The target is a ribonuclease from a Flavobacteriia bacterium.

Target sequence: MTSYLSKEEVNMLTVRHSNDTLLEAGVDEAGRGCLWGPLYAAAVLWPPEEEWLDDHREIAPQIKDSKKLTPKKRAMLANAIQALAMDYGIGVVTPQEIDSLGMSAANRLAFTRALDQLSVTPDRLLIDGILPLHAEDLTARGIQVQHTVVEGDGTYLPIAAASILAKEARDSYVADCVVKEASLETNYSIGSSKGYGTEKHRKGILTHGKHSDHRNLFLRKLLGETSDCLITDT

Starting minibinder sequence: QRTYKDREQQRLLKKFMRKHNMNSQEAEEFMDFYYDFFYNNYGGDDDYDDDDFGYLDDEQWKEFEQQYLRSRRQ

Structure prediction before any mutation:
Amino acid sequence: MTSYLSKEEVNMLTVRHSNDTLLEAGVDEAGRGCLWGPLYAAAVLWPPEEEWLDDHREIAPQIKDSKKLTPKKRAMLANAIQALAMDYGIGVVTPQEIDSLGMSAANRLAFTRALDQLSVTPDRLLIDGILPLHAEDLTARGIQVQHTVVEGDGTYLPIAAASILAKEARDSYVADCVVKEASLETNYSIGSSKGYGTEKHRKGILTHGKHSDHRNLFLRKLLGETSDCLITDT
Amino acid sequence: QRTYKDREQQRLLKKFMRKHNMNSQEAEEFMDFYYDFFYNNYGGDDDYDDDDFGYLDDEQWKEFEQQYLRSRRQ
């Protein structure tokens, strides 16, 4: 049996920036703060309310949940978003690219890679955060306008949907890596931490040295005093 | 009391960019300076997630601000 309808109706995030006919994508990233692994981004075009089917009406109010989702709930919503969105794209930037470009340029690259996976170019972007894409990137892709939105994933449904897709895609990638290379978990607890800088993760780096997919950009202080240490025999 | 440390930090960063009338390139360089400062001076020992990423308390923010302005003395 469903819960109170009035609460669900009141809590749904805003579906669109403006009441017009422009095609609109929400954009967000995951893994910006990690010590290990790639940065992920997603772009999502969610359909306007007049095009919603029953499944959209069931799922959309759940997308507005701004509190941490359980892994199970997030996985379910990611699958639903992929099935119900008009379109979506996933962009990935490697740790080596992050080290080469810096985080801001890498984040923009992840966004443009996500946009480049879309089948149709959006007219308007709603981007979580504070740094917009460069005007040249919009022009090159035929995108008319962008808006950065602080707390965008708690304000606009398309941004929240992108946040869910990016997080789930990255978490799945990390899990797959640990399956293929068990030492990621035994040496660094990367499966458990999702690559974030937990105490176990940092201690693992100090004990075993860096993995090739660690982000050197974020490890200078941790390794500066101990980078010359060699493990001679174990 | 605190709901989103990363959100609070993003608002301060945006306010600082606006105060200093930064163009797109300057804003990018500022953000990269901030990431380097956080991870290599004050980040590191606590478990954190996307919501806690990048938070600098008042003292850390003042130190960050001073170092950034010093780095841009031209």

All structures and outcomes here are computed predictions, and no affinity has been measured.

In round 1, the combination of Arg11→Thr, Lys14→Leu and Asn40→Trp seems to do nothing to predicted binding. Thr11, in the binder's first helix, gives up the arginine's salt bridge to target Glu151 and its packing on Val150, while Leu14 rests on target Ile130 just as the lysine did. On the second helix, Trp40 lies against target Arg220, Lys221 and Ser227, where the asparagine only grazed the surface. Gains and losses may cancel, and the starting design remains the current lead.

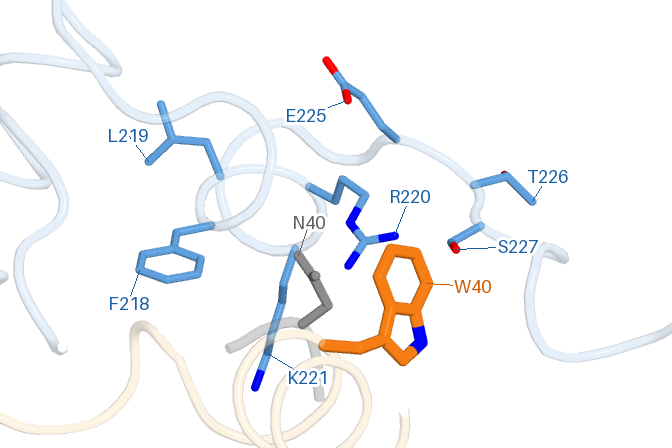
Asn40→Trp near target Arg220, Lys221 and Ser227, with the old side chain in gray, the new one in orange and target residues in blue. These views use one predicted model apiece and draw its polar contacts as dashes; some don't hold up in repeat predictions, and the text doesn't count them.

For round 2, consider Asp32→Glu, Asn40→Thr and Asp45→Asn, which tend to leave modelled binding alone. The binder's Asp32, on the second helix, hydrogen-bonds to target Ser104; the longer glutamate trades those bonds for packing and a salt bridge to Arg108. Thr40 meets target Arg220 and Leu230, while loop residue 45 loses its backbone hydrogen bond to Arg202. The binder also shifts, breaking first-helix salt bridges, which may offset the new one.

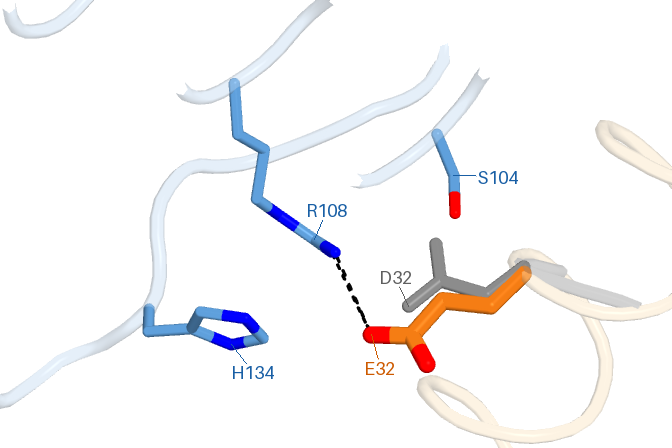
Asp32→Glu beside target Ser104, Arg108 and His134, with the old binder laid onto the new pose.

Round 3 brings Tyr4→Phe and Arg11→Pro. Relative to the current lead, predicted affinity is neither raised nor lowered. Position 4 goes from brushing target Lys67 to no lasting contact, and Pro11 still touches Val150 but cannot pair with Glu151. Proline usually strains a helix, and the pose does move, yet the design again copes without Arg11.

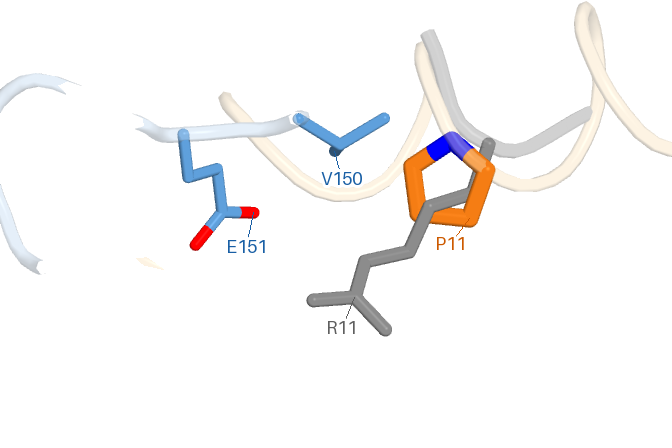
Arg11→Pro beside target Val150 and Glu151.

In round 4, Asn40→Asp with Asp45→Thr seems to make no difference to computed binding. Asp40 only skims target Leu217, much as the asparagine skimmed Arg220 and Lys221, and Thr45 lets go of Arg202 as the binder shifts. Neither position appears to contribute much at this stage.

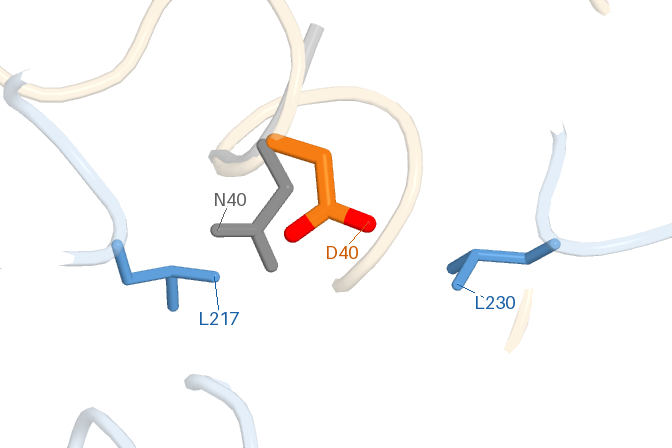
Asn40→Asp near target Leu217 and Leu230, with the old binder laid onto the new pose.

For round 5, consider Leu13→Phe and Asp36→Asn, which tend to worsen predicted binding. In the current lead, Leu13 sits against target Ile130 and Asp36 forms a salt bridge with Arg220. The bulkier ring might crowd the first contact, and the neutral amide removes the charge behind the second. The variant cannot be placed reliably on the target, so neither explanation can be checked.

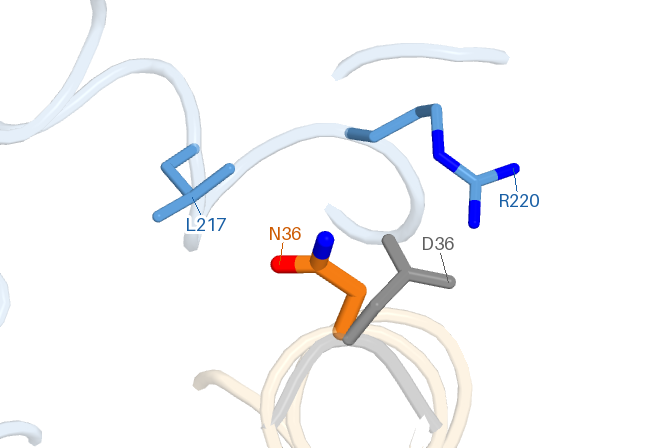
Asp36→Asn near target Leu217 and Arg220, with the variant laid onto the earlier design's pose.

Round 6 pairs Lys14→Gln with Asp32→Glu, and predicted affinity falls below that of the current lead. Gln14 keeps the contact with target Ile130. Glu32 still hydrogen-bonds to target Ser104 and now reaches Gly102 and the Met103 backbone, but it lacks the Arg108 salt bridge of round 2. The binder's Ser24 also loses its hydrogen bond to His134. The extra methylene may fit awkwardly here, though Gln14 could share the blame.

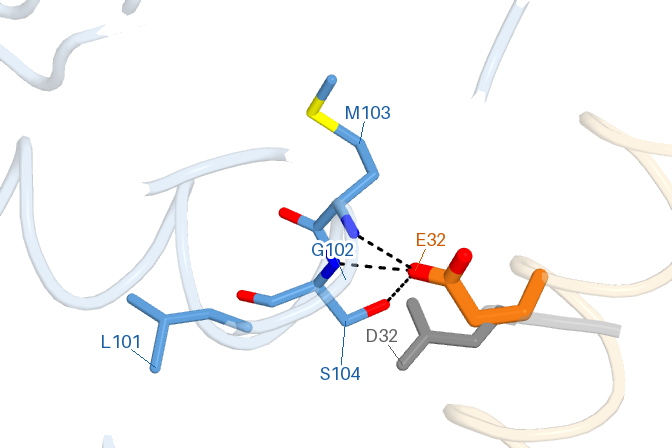
Asp32→Glu beside target Gly102, Met103 and Ser104.

In round 7, the Gln10→Trp and Gly44→Leu changes seem to have no net effect on modelled binding. The indole lies against target Arg32 and Ile130, which the glutamine hardly reached. Leu44, in the binder's loop, swaps a backbone hydrogen bond to Arg202 for contact with target Leu35. As the pose moves, Leu13 leaves Ile130, so the new packing may merely replace the old.

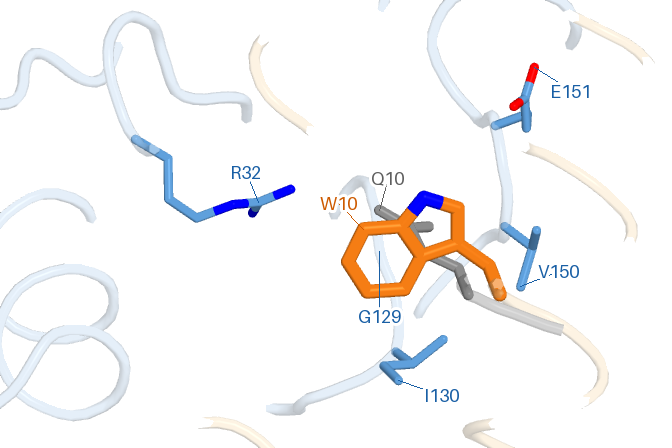
Gln10→Trp among target Arg32, Ile130, Val150 and Glu151.

For round 8, consider Arg7→Ala, Gly44→Pro and Asp45→Ser, which tend to weaken computed binding. Alanine cannot reproduce the salt bridge from Arg7 to target Glu151, and proline stiffens the stretch of loop whose backbone bonds to Arg202. Either could matter, but no dependable model of the complex emerges to tell them apart.

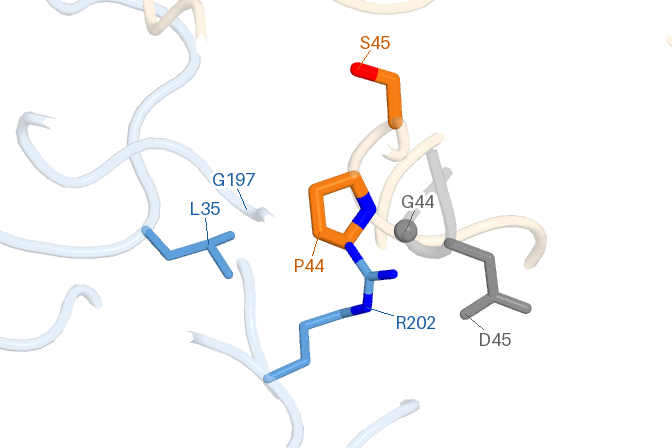
Gly44→Pro and Asp45→Ser near target Leu35, Gly197 and Arg202, with the variant laid onto the earlier design's pose.

Round 9 combines Tyr4→Ser, Tyr35→Leu and Asn40→Val. Predicted affinity stays level with the current lead. Ser4 makes no stable contact, and Val40 picks up target Leu217. Tyr35, on the second helix, lay against target Arg32 and Met103; in the shifted complex, Leu35 finds Ile130 and Leu131 instead. Leucine is probably large and nonpolar enough to make useful packing of its own.

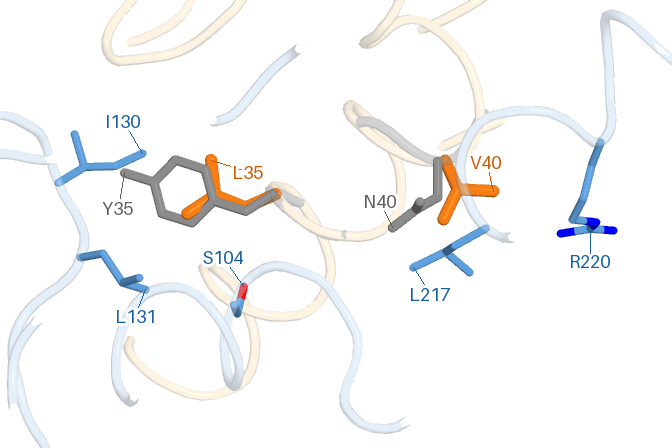
Tyr35→Leu and Asn40→Val near target Ile130, Leu131 and Leu217, with the old binder laid onto the new pose.

In round 10, the Ser24→Leu, Tyr48→Ile and Ser71→Lys changes seem to help predicted binding greatly. Ser24, early in the second helix, offered target His134 a hydrogen bond; leucine instead packs against both His134 and Pro132, whose rings suit a nonpolar partner. The binder resettles, and its Glu28 gains hydrogen bonds to target Ser104 and His134 and packing on Leu131. In the loop, Ile48 largely abandons the tyrosine's contacts with Tyr196 and Gly197, and position 71 stays off the interface. Leu24 is the most plausible contributor, but it is not tested alone. All three mutations go into the new current lead.

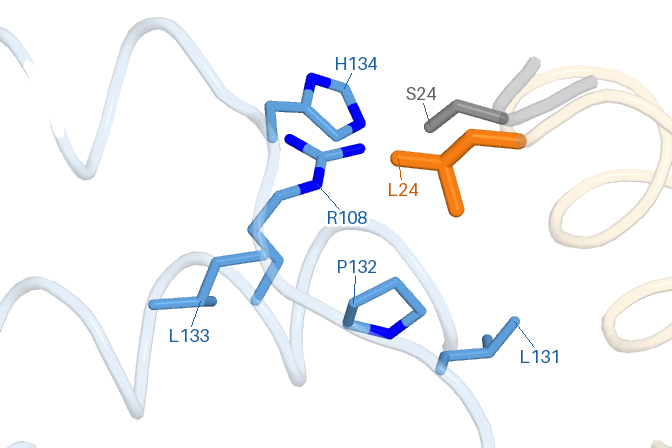
Ser24→Leu beside target Leu131, Pro132 and His134.

For round 11, consider Tyr35→Ala, Gly44→Thr and Asp50→Ile, which tend to worsen predicted binding severely. Alanine removes a side chain that packs on target Arg32 and Met103 and now also hydrogen-bonds to Arg32. Isoleucine cannot keep the salt bridge from the loop's Asp50 to target Lys167, while Gly44 had little contact to lose. The variant has no trustworthy placement. Since Leu35 was tolerated, lost bulk at 35 is a reasonable suspect, as is the lost charge at 50.

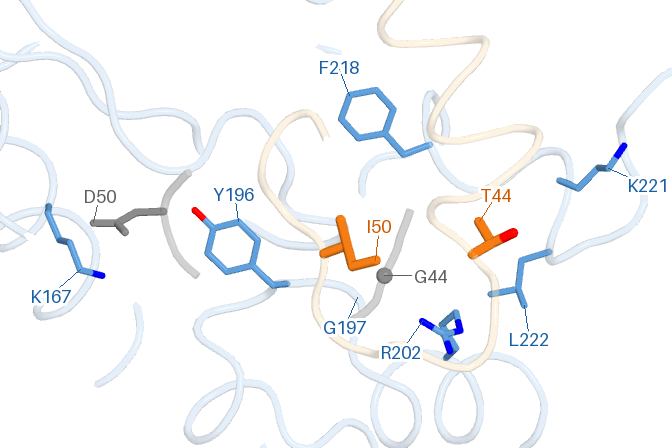
Asp50→Ile and Gly44→Thr near target Lys167, Tyr196 and Arg202, with the variant laid onto the earlier design's pose.

Round 12 tries Ala27→Gly, Asp45→Ser and Asp52→Glu, and expected affinity is neither higher nor lower than the current lead's. Gly27 loses a faint contact with target Leu131, and Ser45 stays at the fringe near Arg202. Glu52, previously just brushing target Gly33, gains a backbone hydrogen bond to Arg32. All three look peripheral.

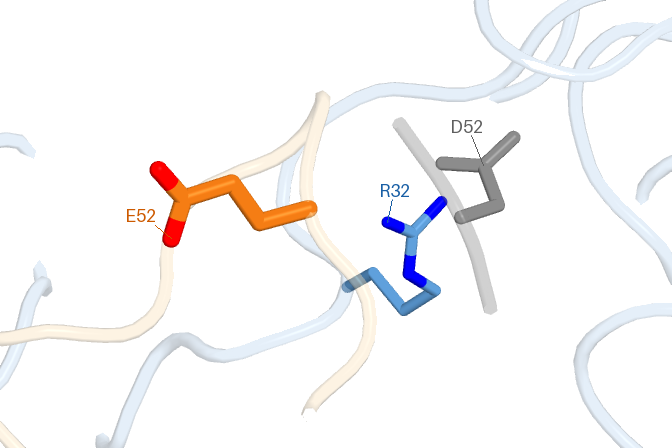
Asp52→Glu beside target Arg32, with the old binder laid onto the new pose.

In round 13, Met17→Leu with Asn40→Asp seems to hurt modelled binding. Both methionine and leucine at 17 only graze target Ile130. Asn40, however, now hydrogen-bonds to the backbone of target Leu217 and Arg220 and rests on Phe218. Aspartate, which has no side-chain donor, exchanges all this for a salt bridge to Arg220, and the binder shifts, taking Tyr35 off target Arg32. The same mutation was tolerated in round 4, perhaps because the asparagine had not yet engaged.

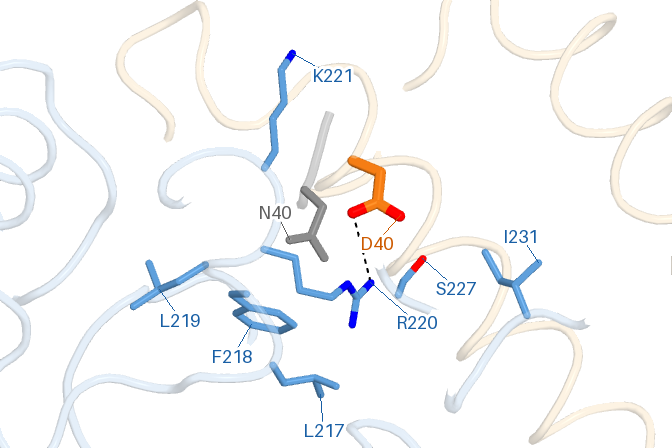
Asn40→Asp among target Leu217, Phe218, Arg220 and Lys221.

For round 14, consider Ala27→Gly and Glu28→Tyr, which tend to reduce predicted binding. Glu28 ties together target Ser104, Arg108, Leu131 and His134. Tyrosine packs along Pro132 to His134 and bonds to the backbone of Leu133 and Ala135, but cannot supply the salt bridge to Arg108. The pose moves, and the binder's Leu13 and Lys14 come off Ile130. Gly27 again loses only a faint contact and was tolerated in round 12, so the tyrosine is the likelier cause.

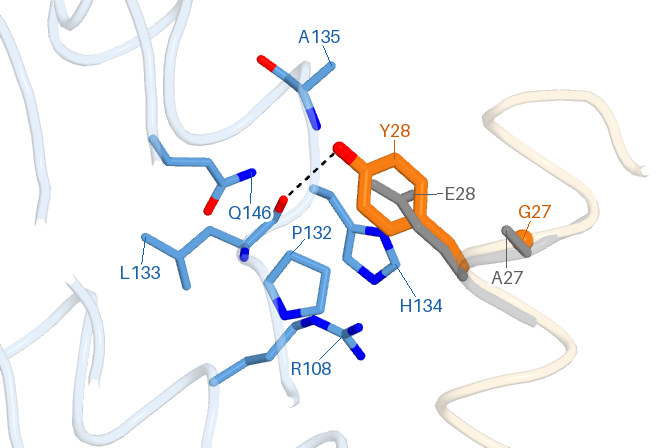
Glu28→Tyr and Ala27→Gly near target Arg108, Pro132, Leu133 and His134, with the old binder laid onto the new pose.

Round 15 introduces Thr3→Arg and Asp36→Ile. Relative to the current lead, predicted affinity is raised. Thr3 scarcely reached the target, whereas arginine forms salt bridges with an acidic cluster of Asp65, Glu151 and Asp153, despite the like charge of nearby Lys67. Ile36 gives up the salt bridge to target Arg220 and packs against Cys229. That bridge is thus dispensable here, which suggests that round 5 reflects either Phe13 or asparagine's failure to offer nonpolar packing in exchange. The credit cannot be divided, and both mutations join the current lead.

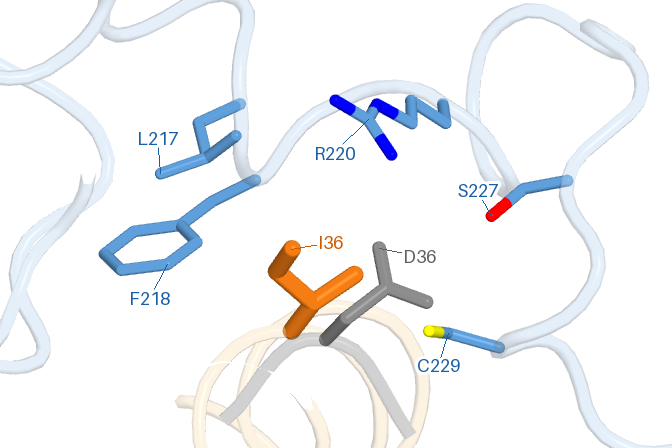
Asp36→Ile among target Phe218, Arg220 and Cys229.

In round 16, the Asp32→Glu and Gly44→Glu changes seem to harm computed binding. Glu32 again reaches toward target Gly102 and Met103, keeping backbone hydrogen bonds but losing the one to the Ser104 side chain. The binder's Glu28 stops packing on Ser104, and Ile36 leaves Cys229. Position 44 remains marginal, now near Arg202 rather than Gly197. Together with round 6, this suggests that the shorter acid fits better, although glutamate passed in round 2, where it reached Arg108.

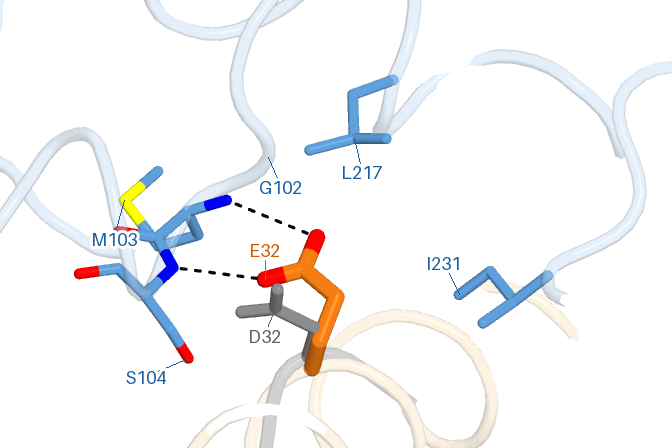
Asp32→Glu beside target Gly102, Met103 and Ser104.

For round 17, consider Ala27→Leu and Gly43→Ser, which tend to worsen predicted binding sharply. Leu27 packs on target Leu131, which alanine only brushed, but its neighbour Glu28 loses packing on Leu131 and His134, and Leu13 comes off Ile130. Ser43 drops the glycine's slight contact with Gly197 and Arg202. Since glycine at 27 can be tolerated, leucine may simply be too large, though an effect of Ser43 on the loop cannot be excluded.

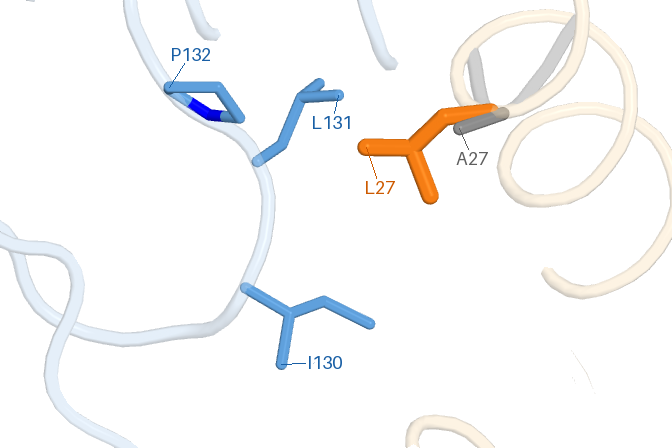
Ala27→Leu beside target Ile130, Leu131 and Pro132.

The best design is the one from round 15, carrying Thr3→Arg, Ser24→Leu, Asp36→Ile, Tyr48→Ile and Ser71→Lys. It is predicted to bind far better than the start, with a confidently modelled interface.

Final sequence: QRRYKDREQQRLLKKFMRKHNMNLQEAEEFMDFYYIFFYNNYGGDDDIDDDDFGYLDDEQWKEFEQQYLRKRRQ

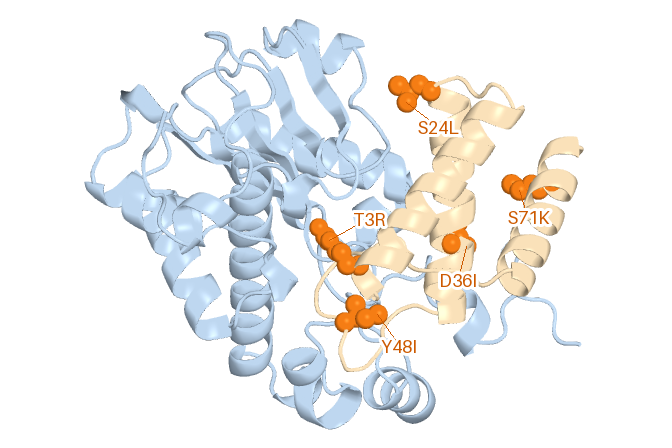
The whole final complex, with the target in pale blue, the binder in pale orange and the side chains that differ from the start as orange spheres.

The predictions favor a binder that covers the target's Ile130 to His134 loop with nonpolar surface, using Leu13, Met17, Met31 and the aliphatic part of Lys14 around Ile130, and leucine at 24 against Pro132 and His134. Beside that patch they favor a small residue at 27, glutamate at 28 for Arg108 and His134, and a short acid at 32 for Ser104. Further along, they favor a substantial side chain at 35 against target Arg32 and Met103, nonpolar packing on Cys229 from 33, 36 and 37, and an amide at 40 that can donate to the target backbone around Leu217 and Arg220. Arginines at 3 and 7 suit the acidic patch around Glu151, while the binder's Tyr39, Asp51 and Phe53 gather around target Arg32.

Positions 4, 11 and 45 appear forgiving. The predictions argue against bulk at 27, an aromatic at 28, a longer acid at 32, alanine at 35 and aspartate at an engaged position 40, though each was seen only alongside other mutations. Throughout, they give little reward for a new contact that displaces established ones.